Side-chain preferences of a minibinder against a DUF2251 domain

The surface covered by the binder consisted of several β-strands and their adjoining loops on a DUF2251 domain-containing protein from Bacteroidota. Aromatic and aliphatic side chains lay along the strands, bordered by many acidic residues. The binder was a helical protein of 90 residues. All structures were predicted, and every effect on binding described here came from calculation rather than experiment.

Target sequence: MKMYIYEEEIFYPGKDIFIDSTADNENAVVFEDNEETGYFYAVERSDGLEILDALHIYNVKNIVDKDKPSTLKILWSEDESIALLSINDYYHAHFDFKSKAGYCRTGFPENGSWAKVKERELTDDLLESISKK

Starting binder sequence: LEELSQEEIEIVLEVVKEKVREKEGDEEKVEIVGETYEKYKEKGYSPTRLFFSLARAAAQIVHPDNLQDIFGADANGYLIGKELLKALSQ

Predicted structure:
Amino acid sequence: MKMYIYEEEIFYPGKDIFIDSTADNENAVVFEDNEETGYFYAVERSDGLEILDALHIYNVKNIVDKDKPSTLKILWSEDESIALLSINDYYHAHFDFKSKAGYCRTGFPENGSWAKVKERELTDDLLESISKK
Amino acid sequence: LEELSQEEIEIVLEVVKEKVREKEGDEEKVEIVGETYEKYKEKGYSPTRLFFSLARAAAQIVHPDNLQDIFGADANGYLIGKELLKALSQ
Repeated sequence: MKMYIYEEEIFYPGKDIFIDSTADNENAVVFEDNEETGYFYAVERSDGLEILDALHIYNVKNIVDKDKPSTLKILWSEDESIALLSINDYYHAHFDFKSKAGYCRTGFPENGSWAKVKERELTDDLLESISKK
Repeated sequence: LEELSQEEIEIVLEVVKEKVREKEGDEEKVEIVGETYEKYKEKGYSPTRLFFSLARAAAQIVHPDNLQDIFGADANGYLIGKELLKALSQ
């Protein structure tokens, strides 16, 4: 499955940032660094603004290279059913809006009601299986 | 993303507090929601951004056993958005 870059931004972990990427359908994603944590959100816009899922990406206190810029990318599949978050060309999170699944490297937080998967850890095996679809 | 007004986010705040109170029965958790809102409002977050701060705070402080009851299968994002729509129509 081919992914297309929709957003590419330079940022510094721990410096406040809020970046959204809206598909042509009802779905969107948001990356936020609130100076304490980095989070990636799945959003639906059909009946106002709804947060479907939230994935913990990092704790700012654990980042060792805060004074160096990082490159954030938000990618979508051609049919806009899958979104990926990349930081410095490393995939950190994945939303699949068809299967209602969210995965991140931390596997945190525990799922609410939208995402049906029991284990939320994003692995290289999972990424490989997505690319073969 | 859609922009929320200050009036709209204040309604969402009270709805989130009410849901936490009803499902958790714990006023300290309600206070945490309110304190999180005020913390990020003081930092200058827009109403739309405060919506995300509230959703994250609520999701993190609810007992896992109650999460589905408060945020249901299609209700987590749906409930927050639908409660906003209900509040605006009154």

Residues belong to the binder unless assigned to the target. Initially, F51, F52 and A55 in helix 3 met a hydrophobic patch around target I51, while R49 paired with target D16 and E32. From helix 2, K39, Y40 and K43 reached the target's N34–E36 loop. Each mutant was made from, and compared with, the best design so far, called the template.

L4M, in the N-terminal loop, left computed binding essentially unchanged. Leucine had made no lasting contact, and methionine only grazed target L49, suggesting a peripheral position.

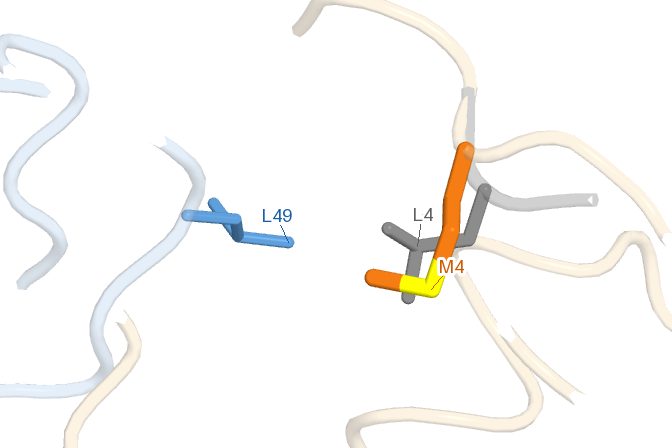
L4M beside target L49, with the old side chain in gray, the new one in orange and target residues in blue. Each close-up shows one of several predicted models, with close polar atoms joined by dashes; the text follows the consensus of the predictions, so the two can differ.

With K39R+K43I+A73L, the modelled interface deteriorated. R39 preserved the salt bridge to target E36, but isoleucine could not reproduce the bonds of K43 to target E35 and the N34 backbone. L73 in helix 4 merely brushed target E50, and the binder shifted. Losing the lysine was a plausible, though not isolated, cause.

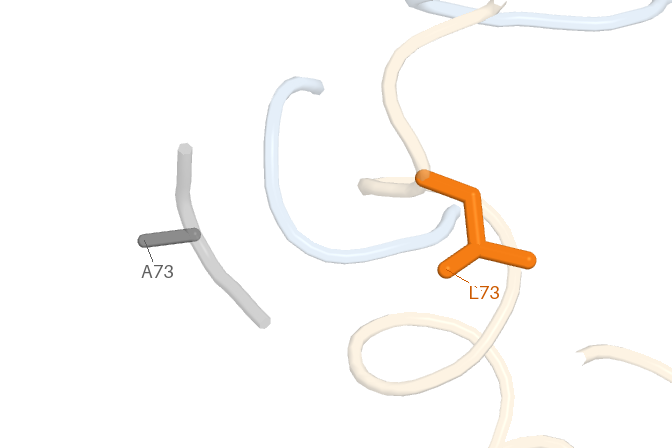
A73L, with no target residue close enough to draw.

Computed binding went down for S5P+G72A. Neither position, in the N-terminal loop and helix 4 respectively, held the target before or after. The binder moved, however, and R56 exchanged its hydrogen bond to target T37 for a salt bridge with target E32. Both mutations restrict backbone freedom, so the effect may have been indirect.

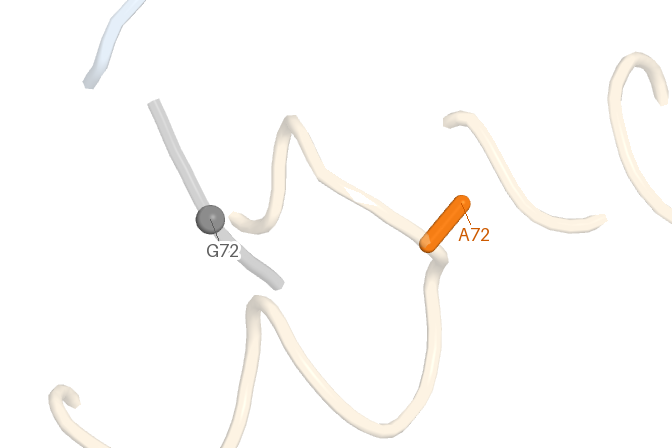
G72A, with no target residue in drawing range.

I11V made no appreciable difference to the modelled interface. Neither side chain at this helix 1 position engaged the target, which probably explained why removing a methyl group was tolerated.

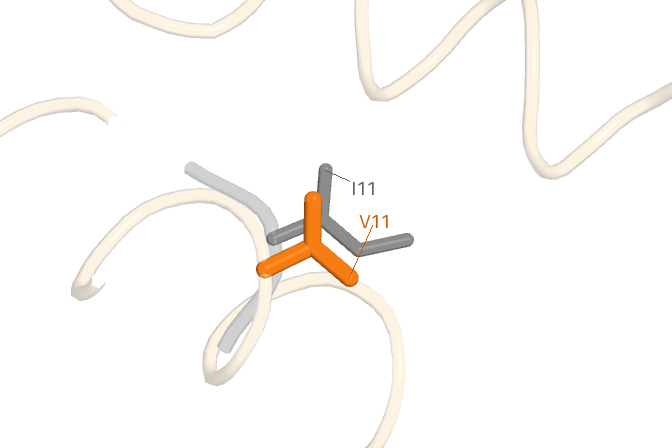
I11V, without nearby target residues.

K39R+F52Y sent computed binding sharply down, and the complex could no longer be modelled reliably. K39 had paired with target E36, while F52 had nestled among target F18, V30, Y41, V43 and I51. Both mutations were chemically conservative, and without a dependable structure the cause remained unresolved.

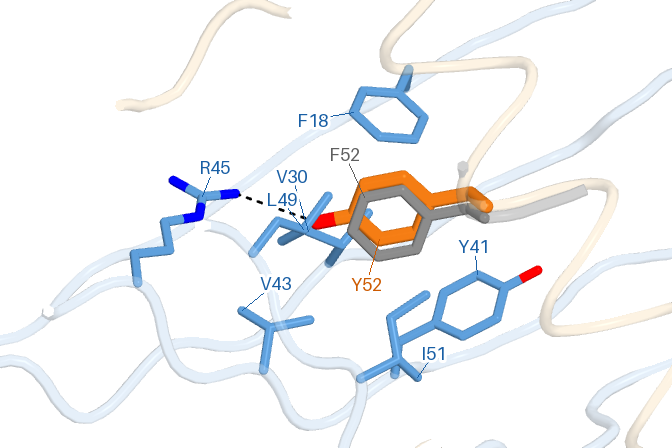
F52Y among target F18, V30, Y41, V43, R45, L49 and I51.

For A73L+N76L, computed binding held level. These helix 4 positions formed no persistent contacts in either form, so the added hydrophobic surface apparently went unused.

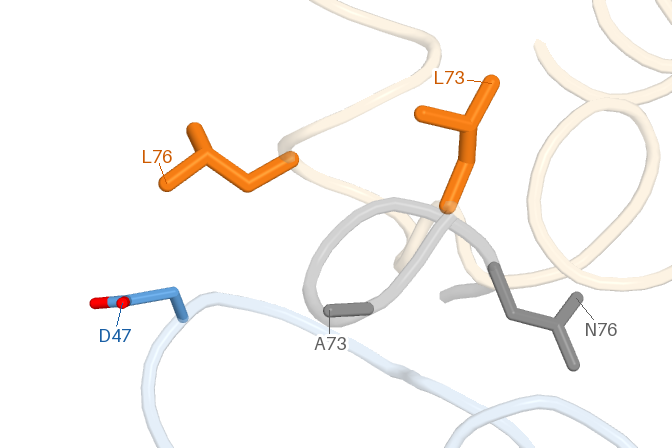
N76L and A73L near target D47.

The modelled interface improved with A57V+Y78L+G81A, which became the template. Y78 in helix 4 had lacked a steady contact, whereas leucine settled against target G48 and L49; E2 also reached target G48. V57 in helix 3 stayed clear of the target, and A81 gave up the glycine's marginal contact. A better fit of leucine against this loop was a reasonable explanation, although the mutations were not separated.

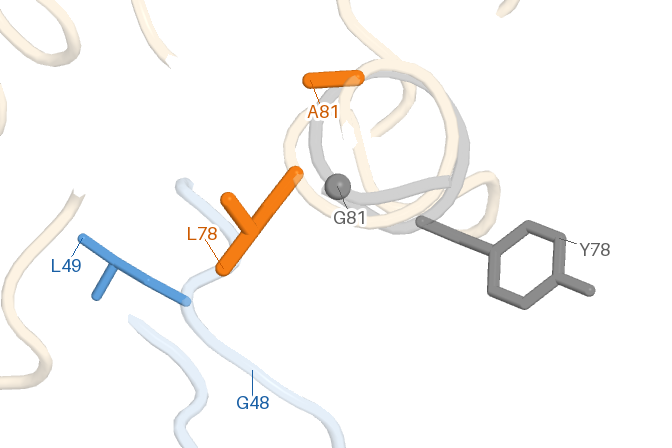
Y78L and G81A beside target G48 and L49.

Y40H+Q68S lowered computed binding. Histidine lost the tyrosine's hydrogen bond and packing with target N34, and the neighbouring salt bridge from K39 to target E36 disappeared. In helix 4, S68 traded the glutamine's contact with target S113 for hydrogen bonds to target D53 and R120, which seemingly did not compensate.

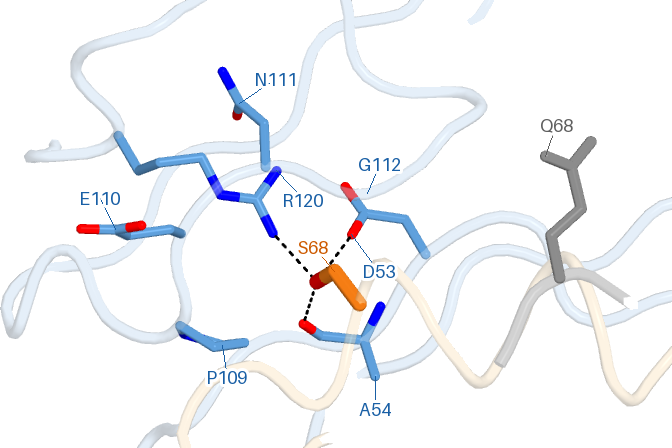
Q68S with target D53, A54, P109–G112 and R120.

The modelled interface deteriorated severely with K39H+K43Y+R56D, leaving no trustworthy binding arrangement. The lysines had paired with target E36 and E35, and R56 had lain against target Y39 and Y41. Removing these positive charges and adding a carboxylate probably suited the acidic surface poorly.

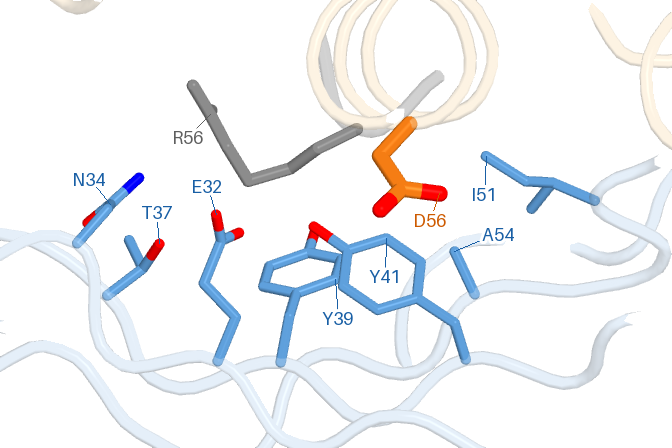
R56D with target E32, N34, T37, Y39, Y41, I51 and A54.

Computed binding also fell steeply for Y40T+R56V. Valine still touched target Y39 and Y41, as arginine had. Threonine, however, lost hold of target N34, and K39 again parted from target E36. The pattern pointed to position 40, although the lost charge at 56 could have contributed.

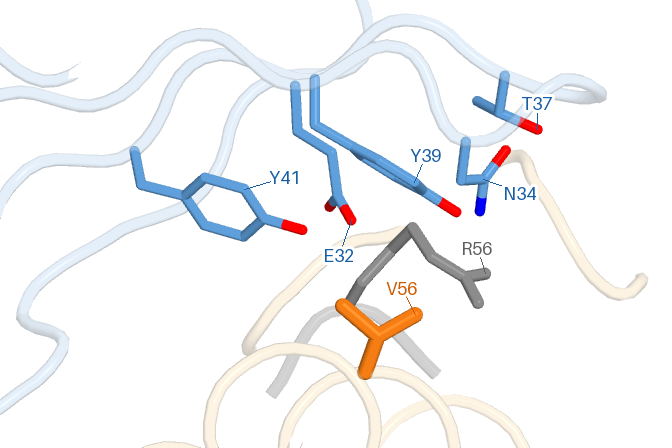
R56V with target E32, N34, T37, Y39 and Y41.

A58L raised computed binding and was carried forward. Neither alanine nor leucine at this helix 3 position contacted the target steadily, so direct contacts did not explain the gain. The larger side chain may have improved the binder's internal packing.

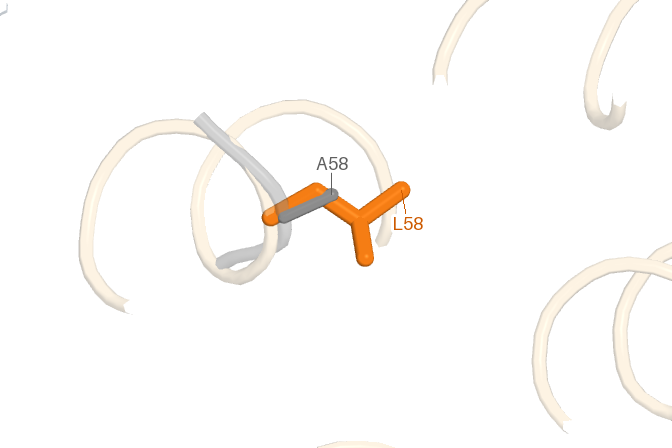
A58L, with no target residue near enough to show.

Y40S caused a large deterioration of the modelled interface. In this template, tyrosine rested against target N34 and hydrogen-bonded to target N34 and E36; serine did neither. This single mutation isolated the importance of Y40 and suggested that a hydroxyl was insufficient without the ring's reach and packing surface, consistent with the earlier replacements.

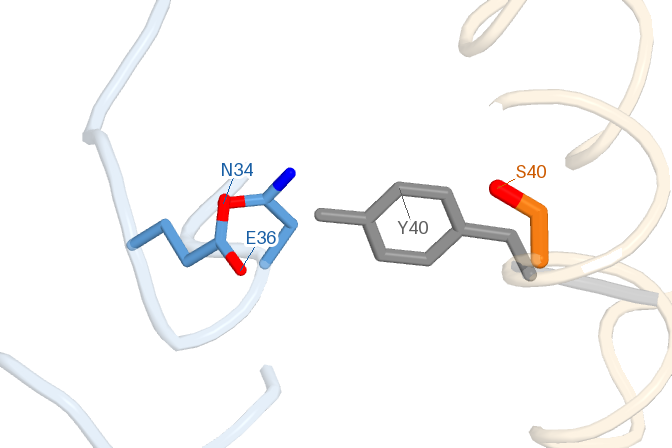
Y40S beside target N34 and E36.

With E2P+D74M, computed binding went up, and both mutations entered the template. Proline replaced the glutamate's hydrogen bond to the backbone of target L49 with nonpolar contact against that residue. F52 also gained contact with target L49 and a backbone hydrogen bond to target Y41. Position 74 in helix 4 had no stable partner before or after. Closer packing or reduced negative charge could each have helped.

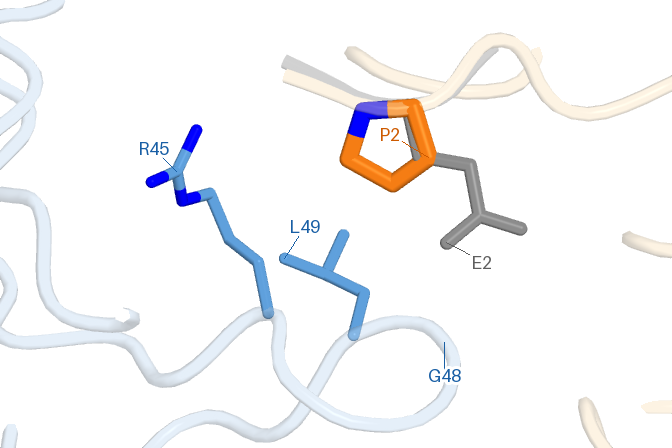
E2P beside target R45, G48 and L49.

The modelled interface deteriorated markedly for R56K+L67D. Lysine kept the arginine's contact with target Y39, adding a salt bridge to target E32 and a hydrogen bond to target Y41. Aspartate in helix 4 lost the leucine's contact with target S113, and F52 lost its recent gains. Placing a carboxylate at a packing position near an acidic target was the likelier liability.

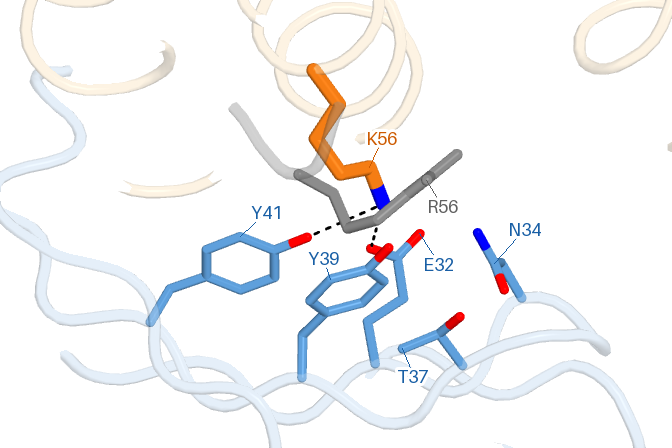
R56K with target E32, N34, T37, Y39 and Y41.

A55V+A59W, both in helix 3, brought computed binding down. Valine retained the alanine's contacts with target Y41 and I51. Where A59 had only skimmed the surface, tryptophan spread across target I51, D53, A54, P109 and S113 and hydrogen-bonded to the target N111 backbone. Yet Y40 lost its packing against target N34, and F52 its bond to target Y41, suggesting that the added bulk disturbed the fit elsewhere.

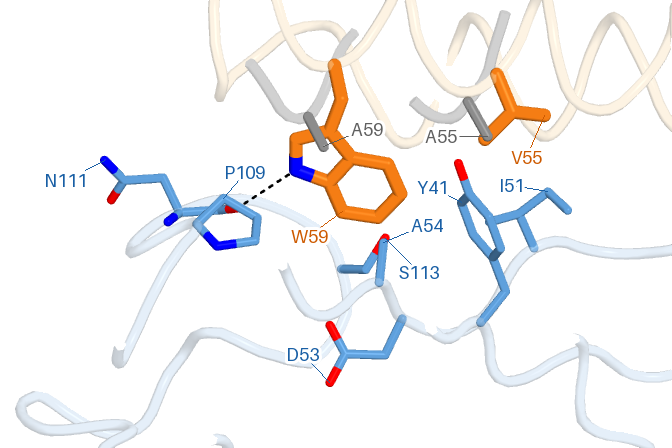
A59W and A55V with target Y41, I51, D53, A54, P109, N111 and S113.

R56K+Q60E+F71Q left the modelled interface about as good as before. K56 lay against target T37, Y39 and Y41, and E60 turned a glancing contact into a hydrogen bond with target Y39 and packing against target F108. Q71 bonded to target S113 but surrendered the phenylalanine's contacts with target I51 and A54. Gains and losses may have cancelled, and the tolerance of K56 strengthened the suspicion of L67D.

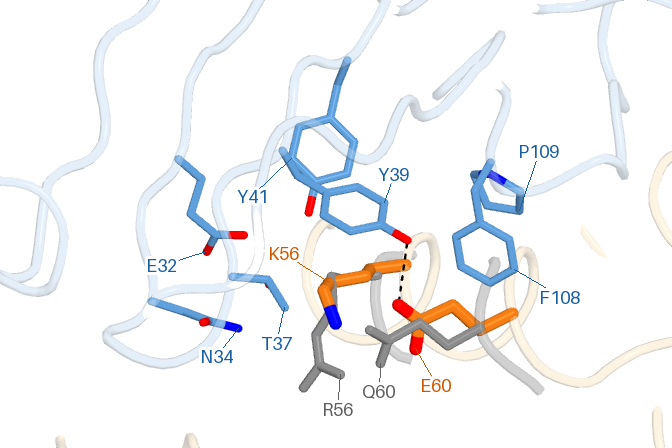
R56K and Q60E with target E32, N34, T37, Y39, Y41, F108 and P109.

Computed binding was steady with Q68S+L79W in helix 4. Serine maintained contact with target S113 and added a bond to its backbone, while tryptophan engaged target D47 more loosely than leucine had. The tolerance of S68 here suggested that Y40H had driven the earlier decline.

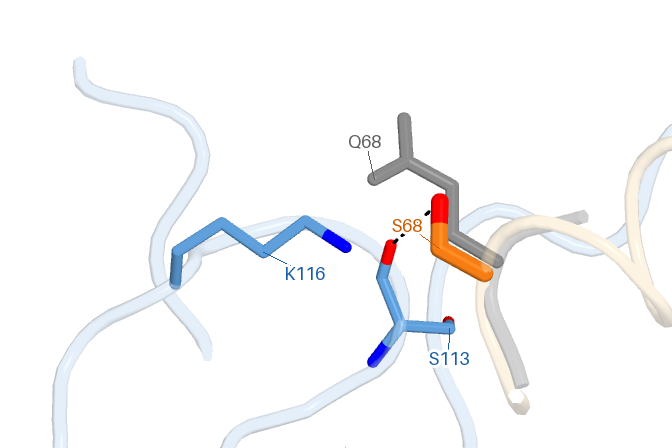
Q68S near target S113 and K116.

L1H+R49V+L79N drove computed binding far down and yielded no credible placement of the binder. L1 had covered target F18, D20 and V30, L79 had touched target D47, and R49 had formed salt bridges with target D16 and E32. Valine cannot pair with carboxylates, making R49V a strong suspect, but the loss of the leucines could also have mattered.

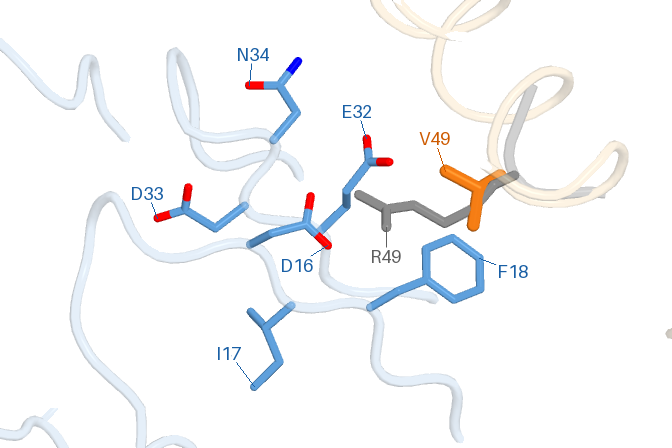
R49V with target D16–F18 and E32–N34.

F52Y+F71W+A75H neither improved nor weakened the modelled interface appreciably. Y52 preserved all the phenylalanine's contacts, W71 lay along target I51–A54 instead of reaching target S113, and H75 kept the alanine's contact with target E50 while bonding to the target D47 backbone. Tyrosine could therefore fit at position 52, and its earlier poor showing alongside K39R apparently depended on context.

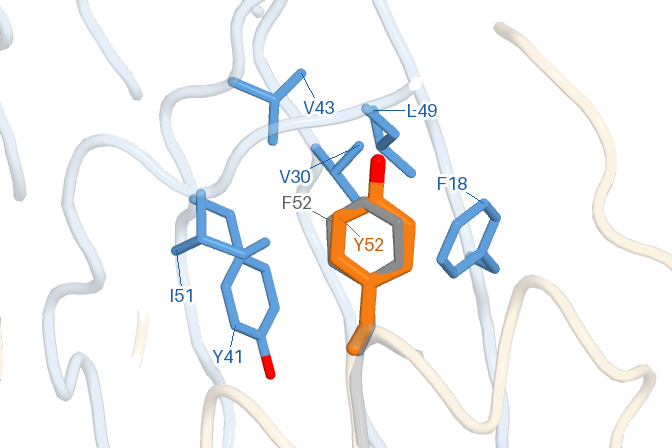
F52Y among target F18, V30, Y41, V43, L49 and I51.

The best design overall combined E2P, A57V, A58L, D74M, Y78L and G81A. Its interface was modelled with confidence, and its computed binding was far above that of the starting design.

Final binder sequence: LPELSQEEIEIVLEVVKEKVREKEGDEEKVEIVGETYEKYKEKGYSPTRLFFSLARVLAQIVHPDNLQDIFGAMANGLLIAKELLKALSQ

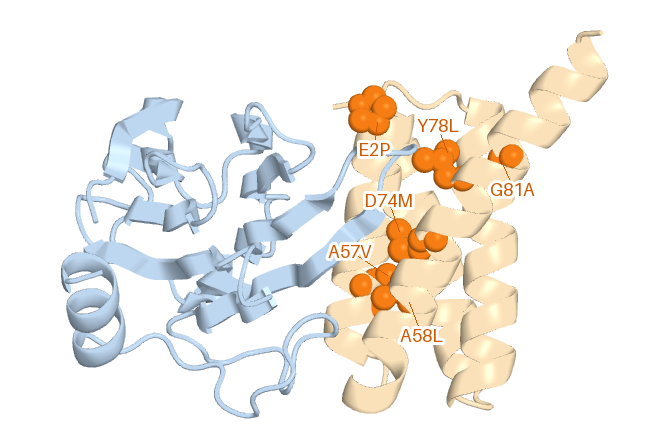
The final complex, with the target in pale blue, the binder in pale orange and side chains differing from the start as orange spheres.

Taken together, the predictions favored a hydrophobic centre with polar anchors around it. An aromatic residue at binder position 52, supported by F51, A55 and L1, covered target F18, V30, Y41, V43, L49 and I51. Tyrosine at 40, facing target N34 and E36, was the best-established requirement. Basic residues at 39, 43 and 49 complemented target E36, E35 and the D16/E32 pair, although their evidence came from combined mutations. Proline at 2 and leucine at 78, both against target L49, accompanied improvements, and leucine at 58 helped without direct contact. Positions 56, 68 and 71 accepted some variation. The predictions disfavored smaller replacements for Y40, as well as combinations that stripped the basic residues, placed aspartate at 56 or 67, or enlarged 55 and 59 together.